# Side-chain swaps in a minibinder for a bacterial DNA alkylation repair protein

The target is a bacterial DNA alkylation repair protein.

Target sequence: MQLEEVMQQLEKYGTEQNRKTFKNHGAKEPLFGVSFANLKLLKKKIKKNHDLANSLWETKNMDAMTLATMILDPKKLTSEQLNRWVQQVDYY

Starting binder: PSDEELKAKFEQILQLMKILASYLGPEALEIFESYAEQAKMVFEAQVEQGEGEKILKVIKKAMKEFARKLKKFFKKDDPEAKKLFEEVMKELQ

Structure prediction before any mutation:
């Protein structure tokens, strides 16, 4: 699956009920509100795809970033890449 | 190592880093808490898939780099900060 297809599936799975719940727990926009069960369905189709994981994380969509953590390849992930994914302290 | 042992190791590292960040002040603590939340997302997702040992190795290396950047919050001649930092670095090895 390509990034555009995955983003369309994430949007399709999103619900307003989940958006409210996730925002109450600190999730930020952009956000579709995709349940963990539906993320698992997408993960089963995608399996491991490190390039797609990077693309998903770079969208900054909270559902896409969660999916990225599930489909990344830990053999290909570097500490530098992980630190780009998580917030950096460089400007502080 | 079991999933339980990997989780305990990860939490031990987070606790030591939190003690250091808390000592350094509220700005350092806020930056650490945001970092820790995202690192935990990656760790838990990969442990669930049986990749906990591999991902913890990458996270530990990334956390060494992060901990070194917290040194910008150190005051000149602060032996307590140095002590806490060395404890964190030991646990990351």
């Amino acid at each position: 699956m390509q990034l555009e297809e995955v983003m369309q599936q994430l949007e399709k799975y999103g619900t307003e009920q989940n958006r409210k719940t996730f925002k109450n727990h600190g999730a930020k926009e952009p956000l579709f509100g995709v349940s963990f069960a539906n993320l698992k369905l997408l993960k089963k189709k995608i399996k491991k795809n490190h390039d797609l994981a990077n693309s998903l994380w770079e969208t900054k969509n909270m559902d896409a970033m969660t999916l990225a953590t599930m489909i990344l390849d830990p053999k290909k992930l570097t500490s530098e890449q992980l630190n780009r994914w998580v917030q950096q302290v460089d400007y502080y | 190592p079991s999933d339980e042992e990997l989780k305990a190791k990860f939490e031990q590292i987070l606790q030591l880093m939190k003690i250091l960040a808390s000592y350094l002040g509220p700005e350092a603590l806020e930056i650490f808490e945001s970092y820790a939340e995202q690192a935990k997302m990656v760790f838990e997702a990969q442990v669930e898939q049986g990749e906990g040992e591999k991902i913890l190795k990458v996270i530990k290396k990334a956390m060494k780099e992060f901990a070194r950047k917290l040194k910008k919050f150190f005051k000149k001649d602060d032996p307590e900060a140095k002590k806490l930092f060395e404890e964190v670095m030991k646990e990351l090895q």

All structures and binding changes described here are computed predictions, not laboratory observations.

## A39K/A62L

The starting binder serves as the first template. Its A39 grazes target V86, while A62 rests against target S79 and L82 and makes a backbone hydrogen bond to N83. Predicted binding after A39K/A62L is greatly reduced. No reliable pose emerges; leucine may crowd the snug alanine site, though either swap could be responsible.

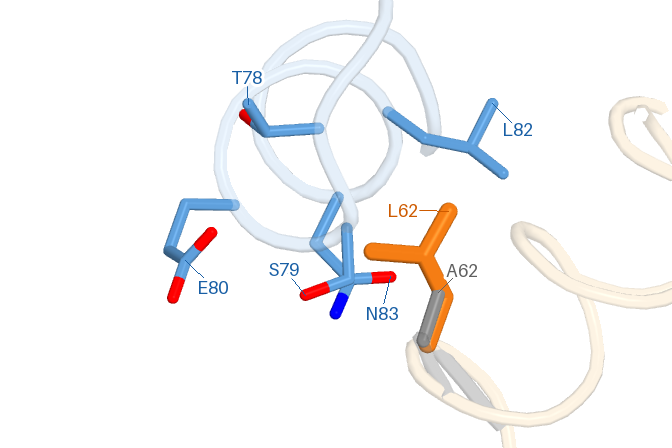
A62L overlaid on the template's pose near target S79, L82 and N83, with the old side chain gray, the new one orange and target residues blue. In every panel, a dashed line is a polar contact in that particular model; the description keeps to bonds found in a majority of the models.

## Q46K/A62G

Binder Q46 hydrogen-bonds to the backbone of target T69 and touches L72; A62 sits against target S79 and L82. The Q46K/A62G mutant is predicted to bind far less strongly than the template. Its placement is uncertain, but losing either the amide's hydrogen bond or the alanine's methyl group could matter.

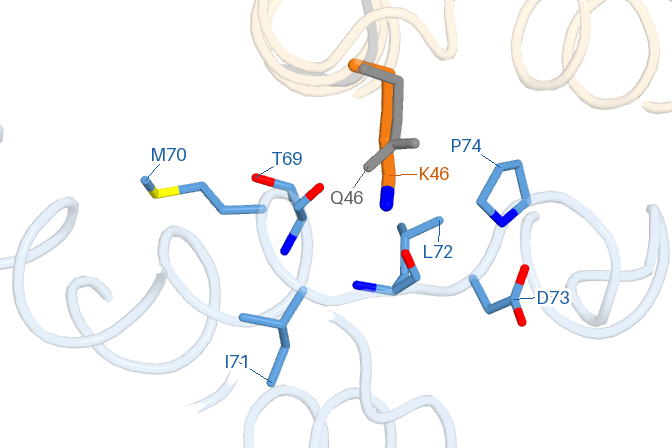
Q46K overlaid on the template's pose near target T69 and L72.

## Q49N

Binder Q49 lies against target K43 and hydrogen-bonds to both that lysine and the backbone of target M70. In silico, Q49N looks like a major upgrade, and it becomes the template. Asparagine keeps both hydrogen bonds while giving up the packing. One methylene shorter, it may make the same bonds with less flexibility to lose.

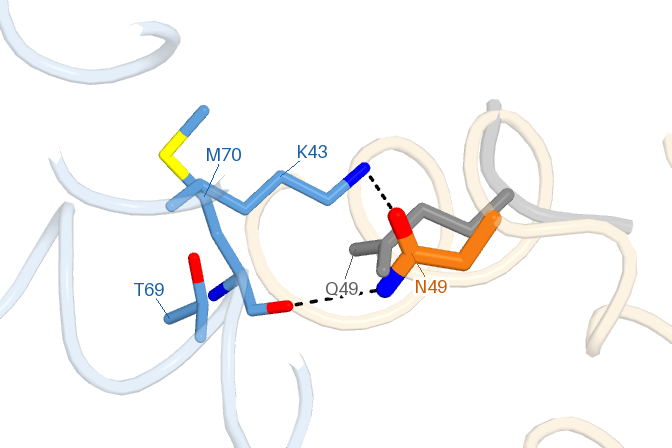
Q49N beside target K43, T69 and M70.

## E48A/I59L

Binder E48 forms a salt bridge with target K40, and I59 touches target L82. Modelled binding after E48A/I59L falls sharply. The bridge disappears, and although L59 still meets target L82, binder V42 and A62 no longer do. Moving the side chain's branch point may disturb this hydrophobic cluster.

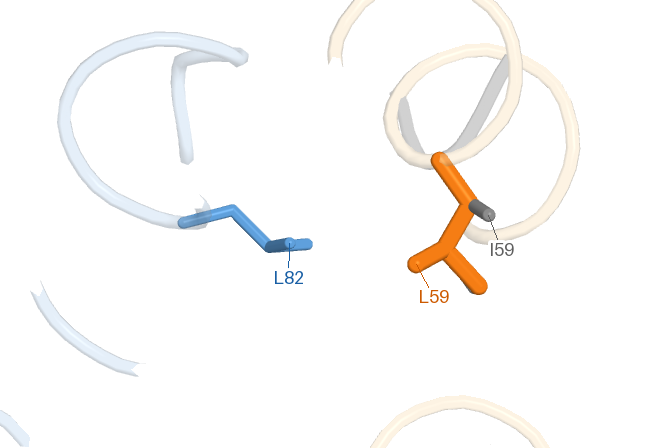
I59L beside target L82.

## Y35V

Binder Y35 hydrogen-bonds to target N83 and leans on V86. The Y35V mutant is expected to bind much more weakly than the template. No dependable pose is found. Valine lacks both the ring's reach and the hydroxyl, so it probably cannot replace either contact.

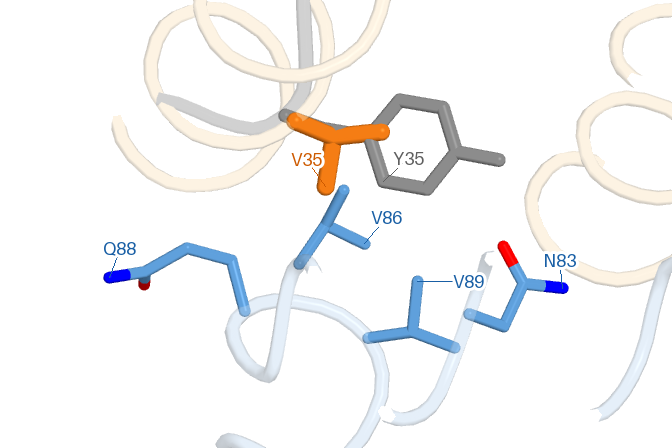
Y35V overlaid on the template's pose near target N83 and V86.

## E48I/K61A

Binder E48 pairs with target K40, and K61 rests on target S79. Computationally, E48I/K61A looks like a wash, and the template stays. I48 finds no lasting contact, and A61 only brushes target S79. Both original contacts seem dispensable, unless the swaps offset each other.

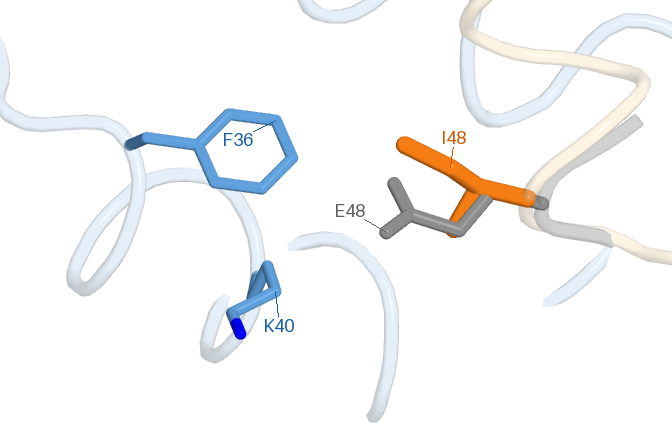
E48I near target F36 and K40.

## A62N/E65N

Binder A62 nestles against target S79 and L82, while E65 hydrogen-bonds to target S79 and N83, close to the like-charged E80. Predicted binding after A62N/E65N drops steeply. The mutant has no well-defined pose. Any relief of charge repulsion may be outweighed by crowding at 62 or shorter reach at 65.

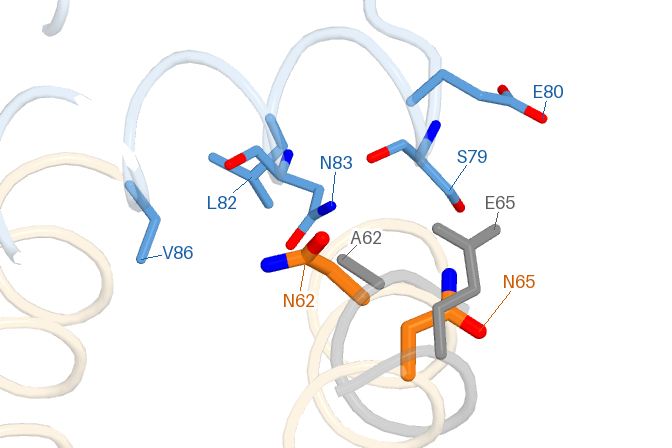
A62N and E65N near target S79, E80, L82 and N83.

## I59A

Binder I59 presses against target L82. In the model, the I59A mutant binds far less strongly than the template. Alanine hardly reaches that leucine, the pose shifts, and binder M41 and E48 lose their respective contacts with target T69 and K40. Isoleucine's bulk apparently helps seat the whole binder.

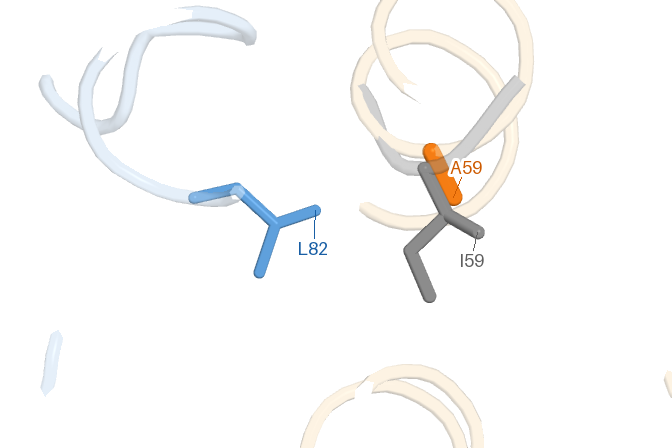
I59A beside target L82.

## I31N/K61N

Binder I31 skims target Y91 and Y92, and K61 touches target S79. In silico, I31N/K61N looks like a downgrade. The asparagines only graze target Q88 and S79, and binder V58 loses target T78. Since an earlier mutant tolerates losing K61, the polar swap at 31 is the likelier cause, though its faint contacts explain little.

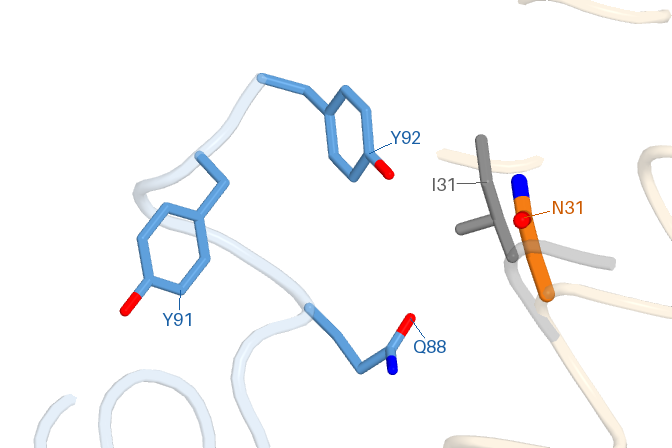
I31N near target Q88, Y91 and Y92.

## Y35E/K54E

Binder Y35 engages target N83 and V86; K54 lies on target P74, near the positive K75. Computed binding after Y35E/K54E is reduced. E54 touches target P74 and K75, but E35 scarcely reaches the tyrosine's partners, and binder I59 loses target L82. Losing the ring probably outweighs the better charge match.

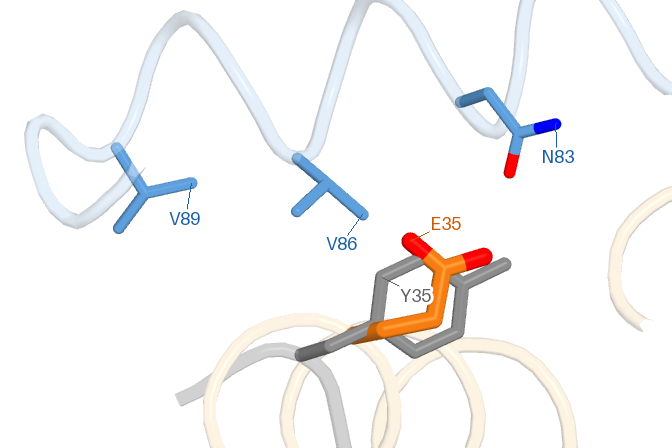
Y35E near target N83, V86 and V89.

## S34K/A62I

Binder S34 has no lasting target contact, whereas A62 meets target S79, L82 and N83. The S34K/A62I mutant is predicted to bind much less strongly than the template. K34 makes only glancing contacts. I62 spreads over target L77, T78, S79 and L82 but loses the backbone hydrogen bond, while binder V42 and I59 leave target L82. The added bulk seems to wedge the surfaces apart.

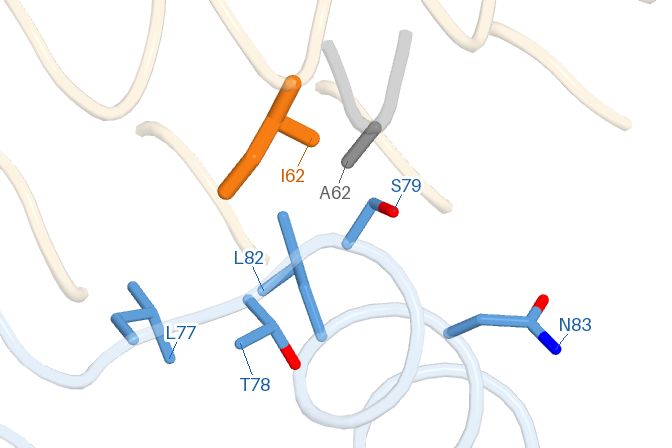
A62I among target L77, T78, S79, L82 and N83.

## M41L/A62L

Binder M41 lies against target W57 and T69, and A62 against target S79 and L82. By computation, M41L/A62L is a severe downgrade. The binder docks differently, with L41 on target P74 and L62 on target W57 and T69. This suggests that the original arrangement has no room for leucine at 62, although M41L may contribute.

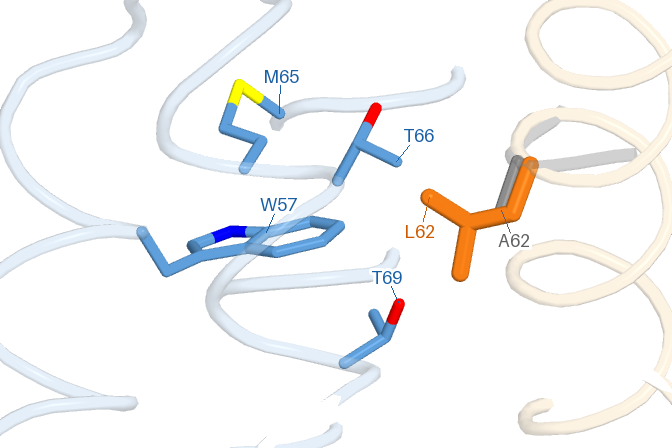
A62L near target W57 and T69, with the template overlaid on the mutant's pose.

## N49W

Binder N49 hydrogen-bonds to target K43 and the M70 backbone. Predicted binding after N49W is much weaker. Tryptophan lies against target K43, K47 and K48 but makes neither bond. Contact with flexible lysines appears to be a poor substitute for a well-placed amide.

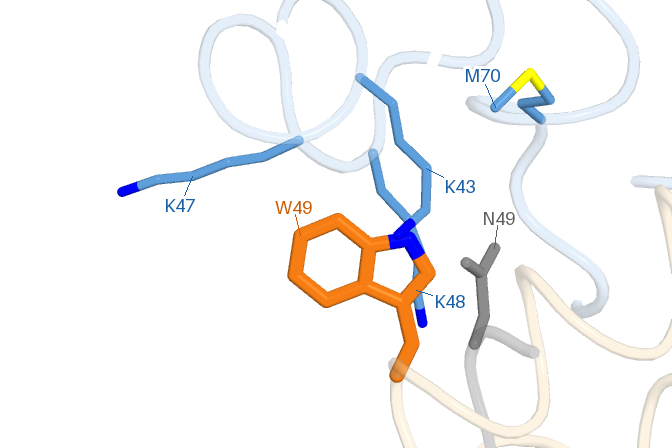
N49W among target K43, K47, K48 and M70.

## Y35F

Binder Y35 offers a hydrogen bond to target N83 and packing to V86. The Y35F mutant, lacking just the hydroxyl, is modelled as binding less strongly than the template. The ring stays on target V86, but the bond is gone, and binder V42 and I59 lose target L82. The hydroxyl probably helps align the neighbouring packing.

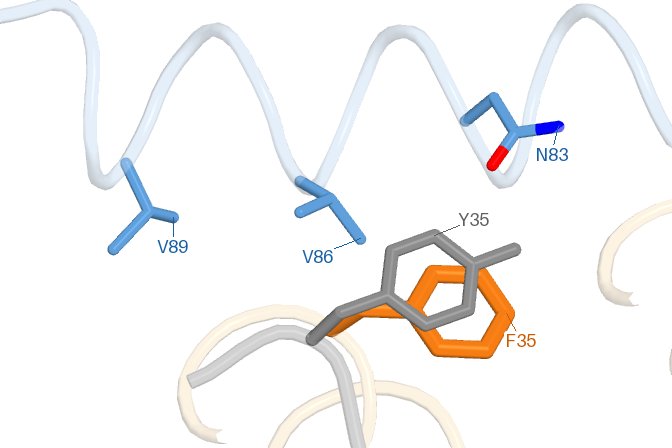
Y35F near target N83, V86 and V89.

## Q38Y/A62L

Binder Q38 touches target V86, and A62 fits against target S79 and L82. In silico, Q38Y/A62L looks like a large downgrade. No trustworthy pose results. Both swaps add bulk, so crowding at either site is plausible.

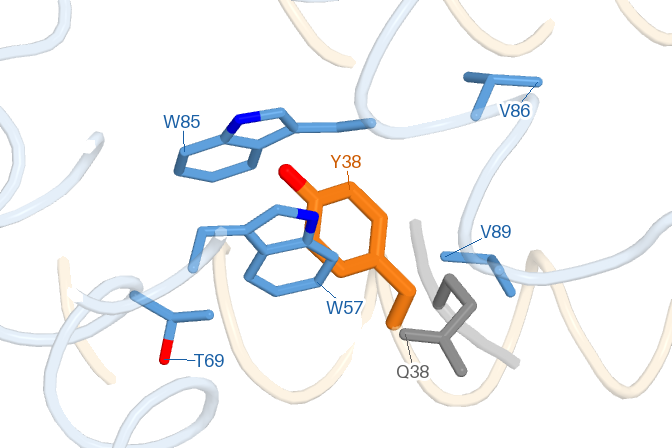
Q38Y near target W57, W85 and V86.

## N49Q/E65D

Binder N49 hydrogen-bonds to target K43 and M70, and E65 to target S79 and N83. Expected binding after N49Q/E65D is greatly reduced. Q49 keeps its bonds, but the shorter D65 loses both of its own. Undoing the favourable Q49N swap could explain much of the decline, leaving aspartate's share uncertain.

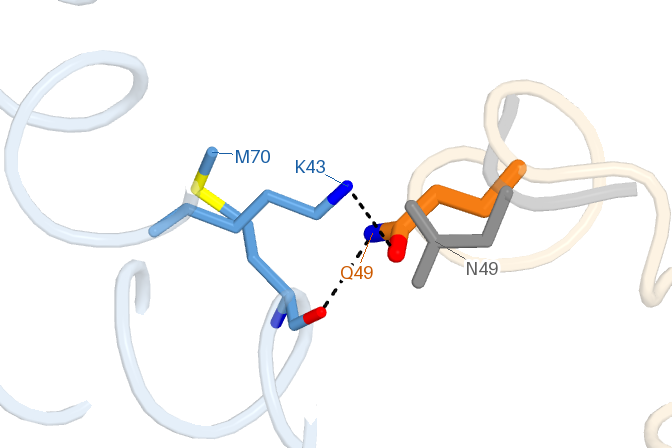
N49Q beside target K43 and M70.

## Q38H/E48R

Binder Q38 rests on target V86, and E48 pairs with target K40. The Q38H/E48R mutant is predicted to bind far more weakly than the template. It cannot be placed reliably. Arginine may repel the target lysine, a penalty beyond merely losing the bridge, and histidine's ring may fit poorly.

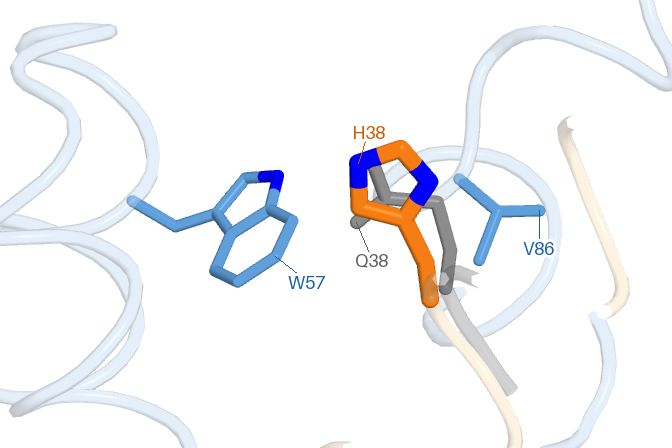
Q38H overlaid on the template's pose near target W57 and V86.

## Q38G/K54A

Binder Q38 contacts target V86, while K54 touches target P74 close to the like-charged K75. Computationally, Q38G/K54A looks like an upgrade, and both swaps join Q49N in the template. G38 only brushes target V86, and A54 keeps the proline contact without the charge. Less repulsion at 54, less crowding at 38, or both could explain the gain.

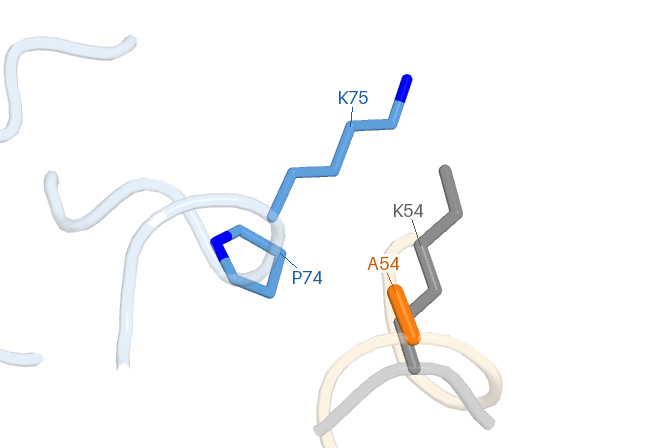
K54A beside target P74 and K75.

## V42W/E48Y

Binder V42 touches target L82, and E48 forms its salt bridge with target K40. Predicted binding after V42W/E48Y falls far below the template's. W42 reaches target T69, L72, L77, L82 and W85, while Y48 hydrogen-bonds to and lies against target K40. These broader contacts do not explain the loss, though binder Q46 rearranges, perhaps reflecting strain from the indole.

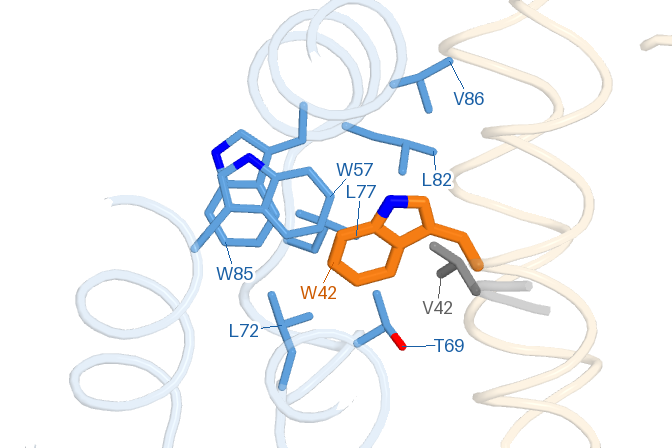
V42W among target T69, L72, L77, L82 and W85.

## Q38G/Q49N/K54A

The best design overall carries Q38G/Q49N/K54A. It has a confidently modelled interface and is predicted to bind far more strongly than the starting binder.

Final binder: PSDEELKAKFEQILQLMKILASYLGPEALEIFESYAEGAKMVFEAQVENGEGEAILKVIKKAMKEFARKLKKFFKKDDPEAKKLFEEVMKELQ

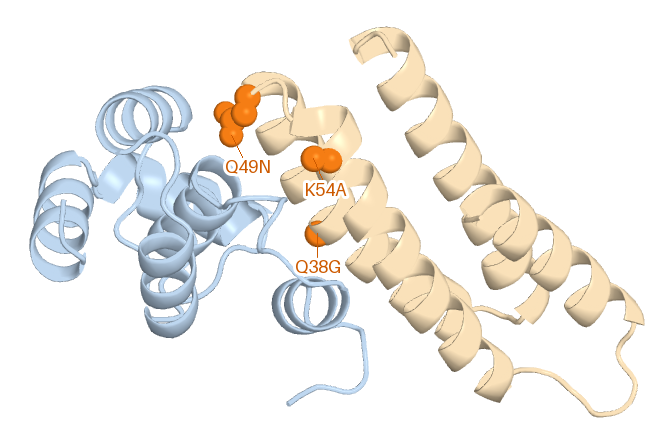
The final complex, with the target pale blue, the binder pale orange and the Q38G, Q49N and K54A sites as orange spheres.

The predictions favour a closely fitted hydrophobic centre on the binder's second and third helices, with V42, I59 and A62 gathered around target L82. Position 59 needs more bulk than alanine offers, whereas alanine is the safest choice at 62. Every mutant replacing A62 fares far worse, although each carries a second swap.

Around that centre, the predictions favour polar groups of the right reach: tyrosine at 35 for target N83 and V86, and asparagine at 49 for target K43 and the M70 backbone. Binder Q46 and E65 also supply hydrogen bonds worth keeping, though neither is tested alone. Small, uncharged residues at 38 and 54 help as a pair, while E48 and K61 appear replaceable in at least one combination.

The changes to avoid are added bulk near target L82, loss of the hydrogen bonds at binder positions 35 and 49, and probably positive charge facing target K40 or K75.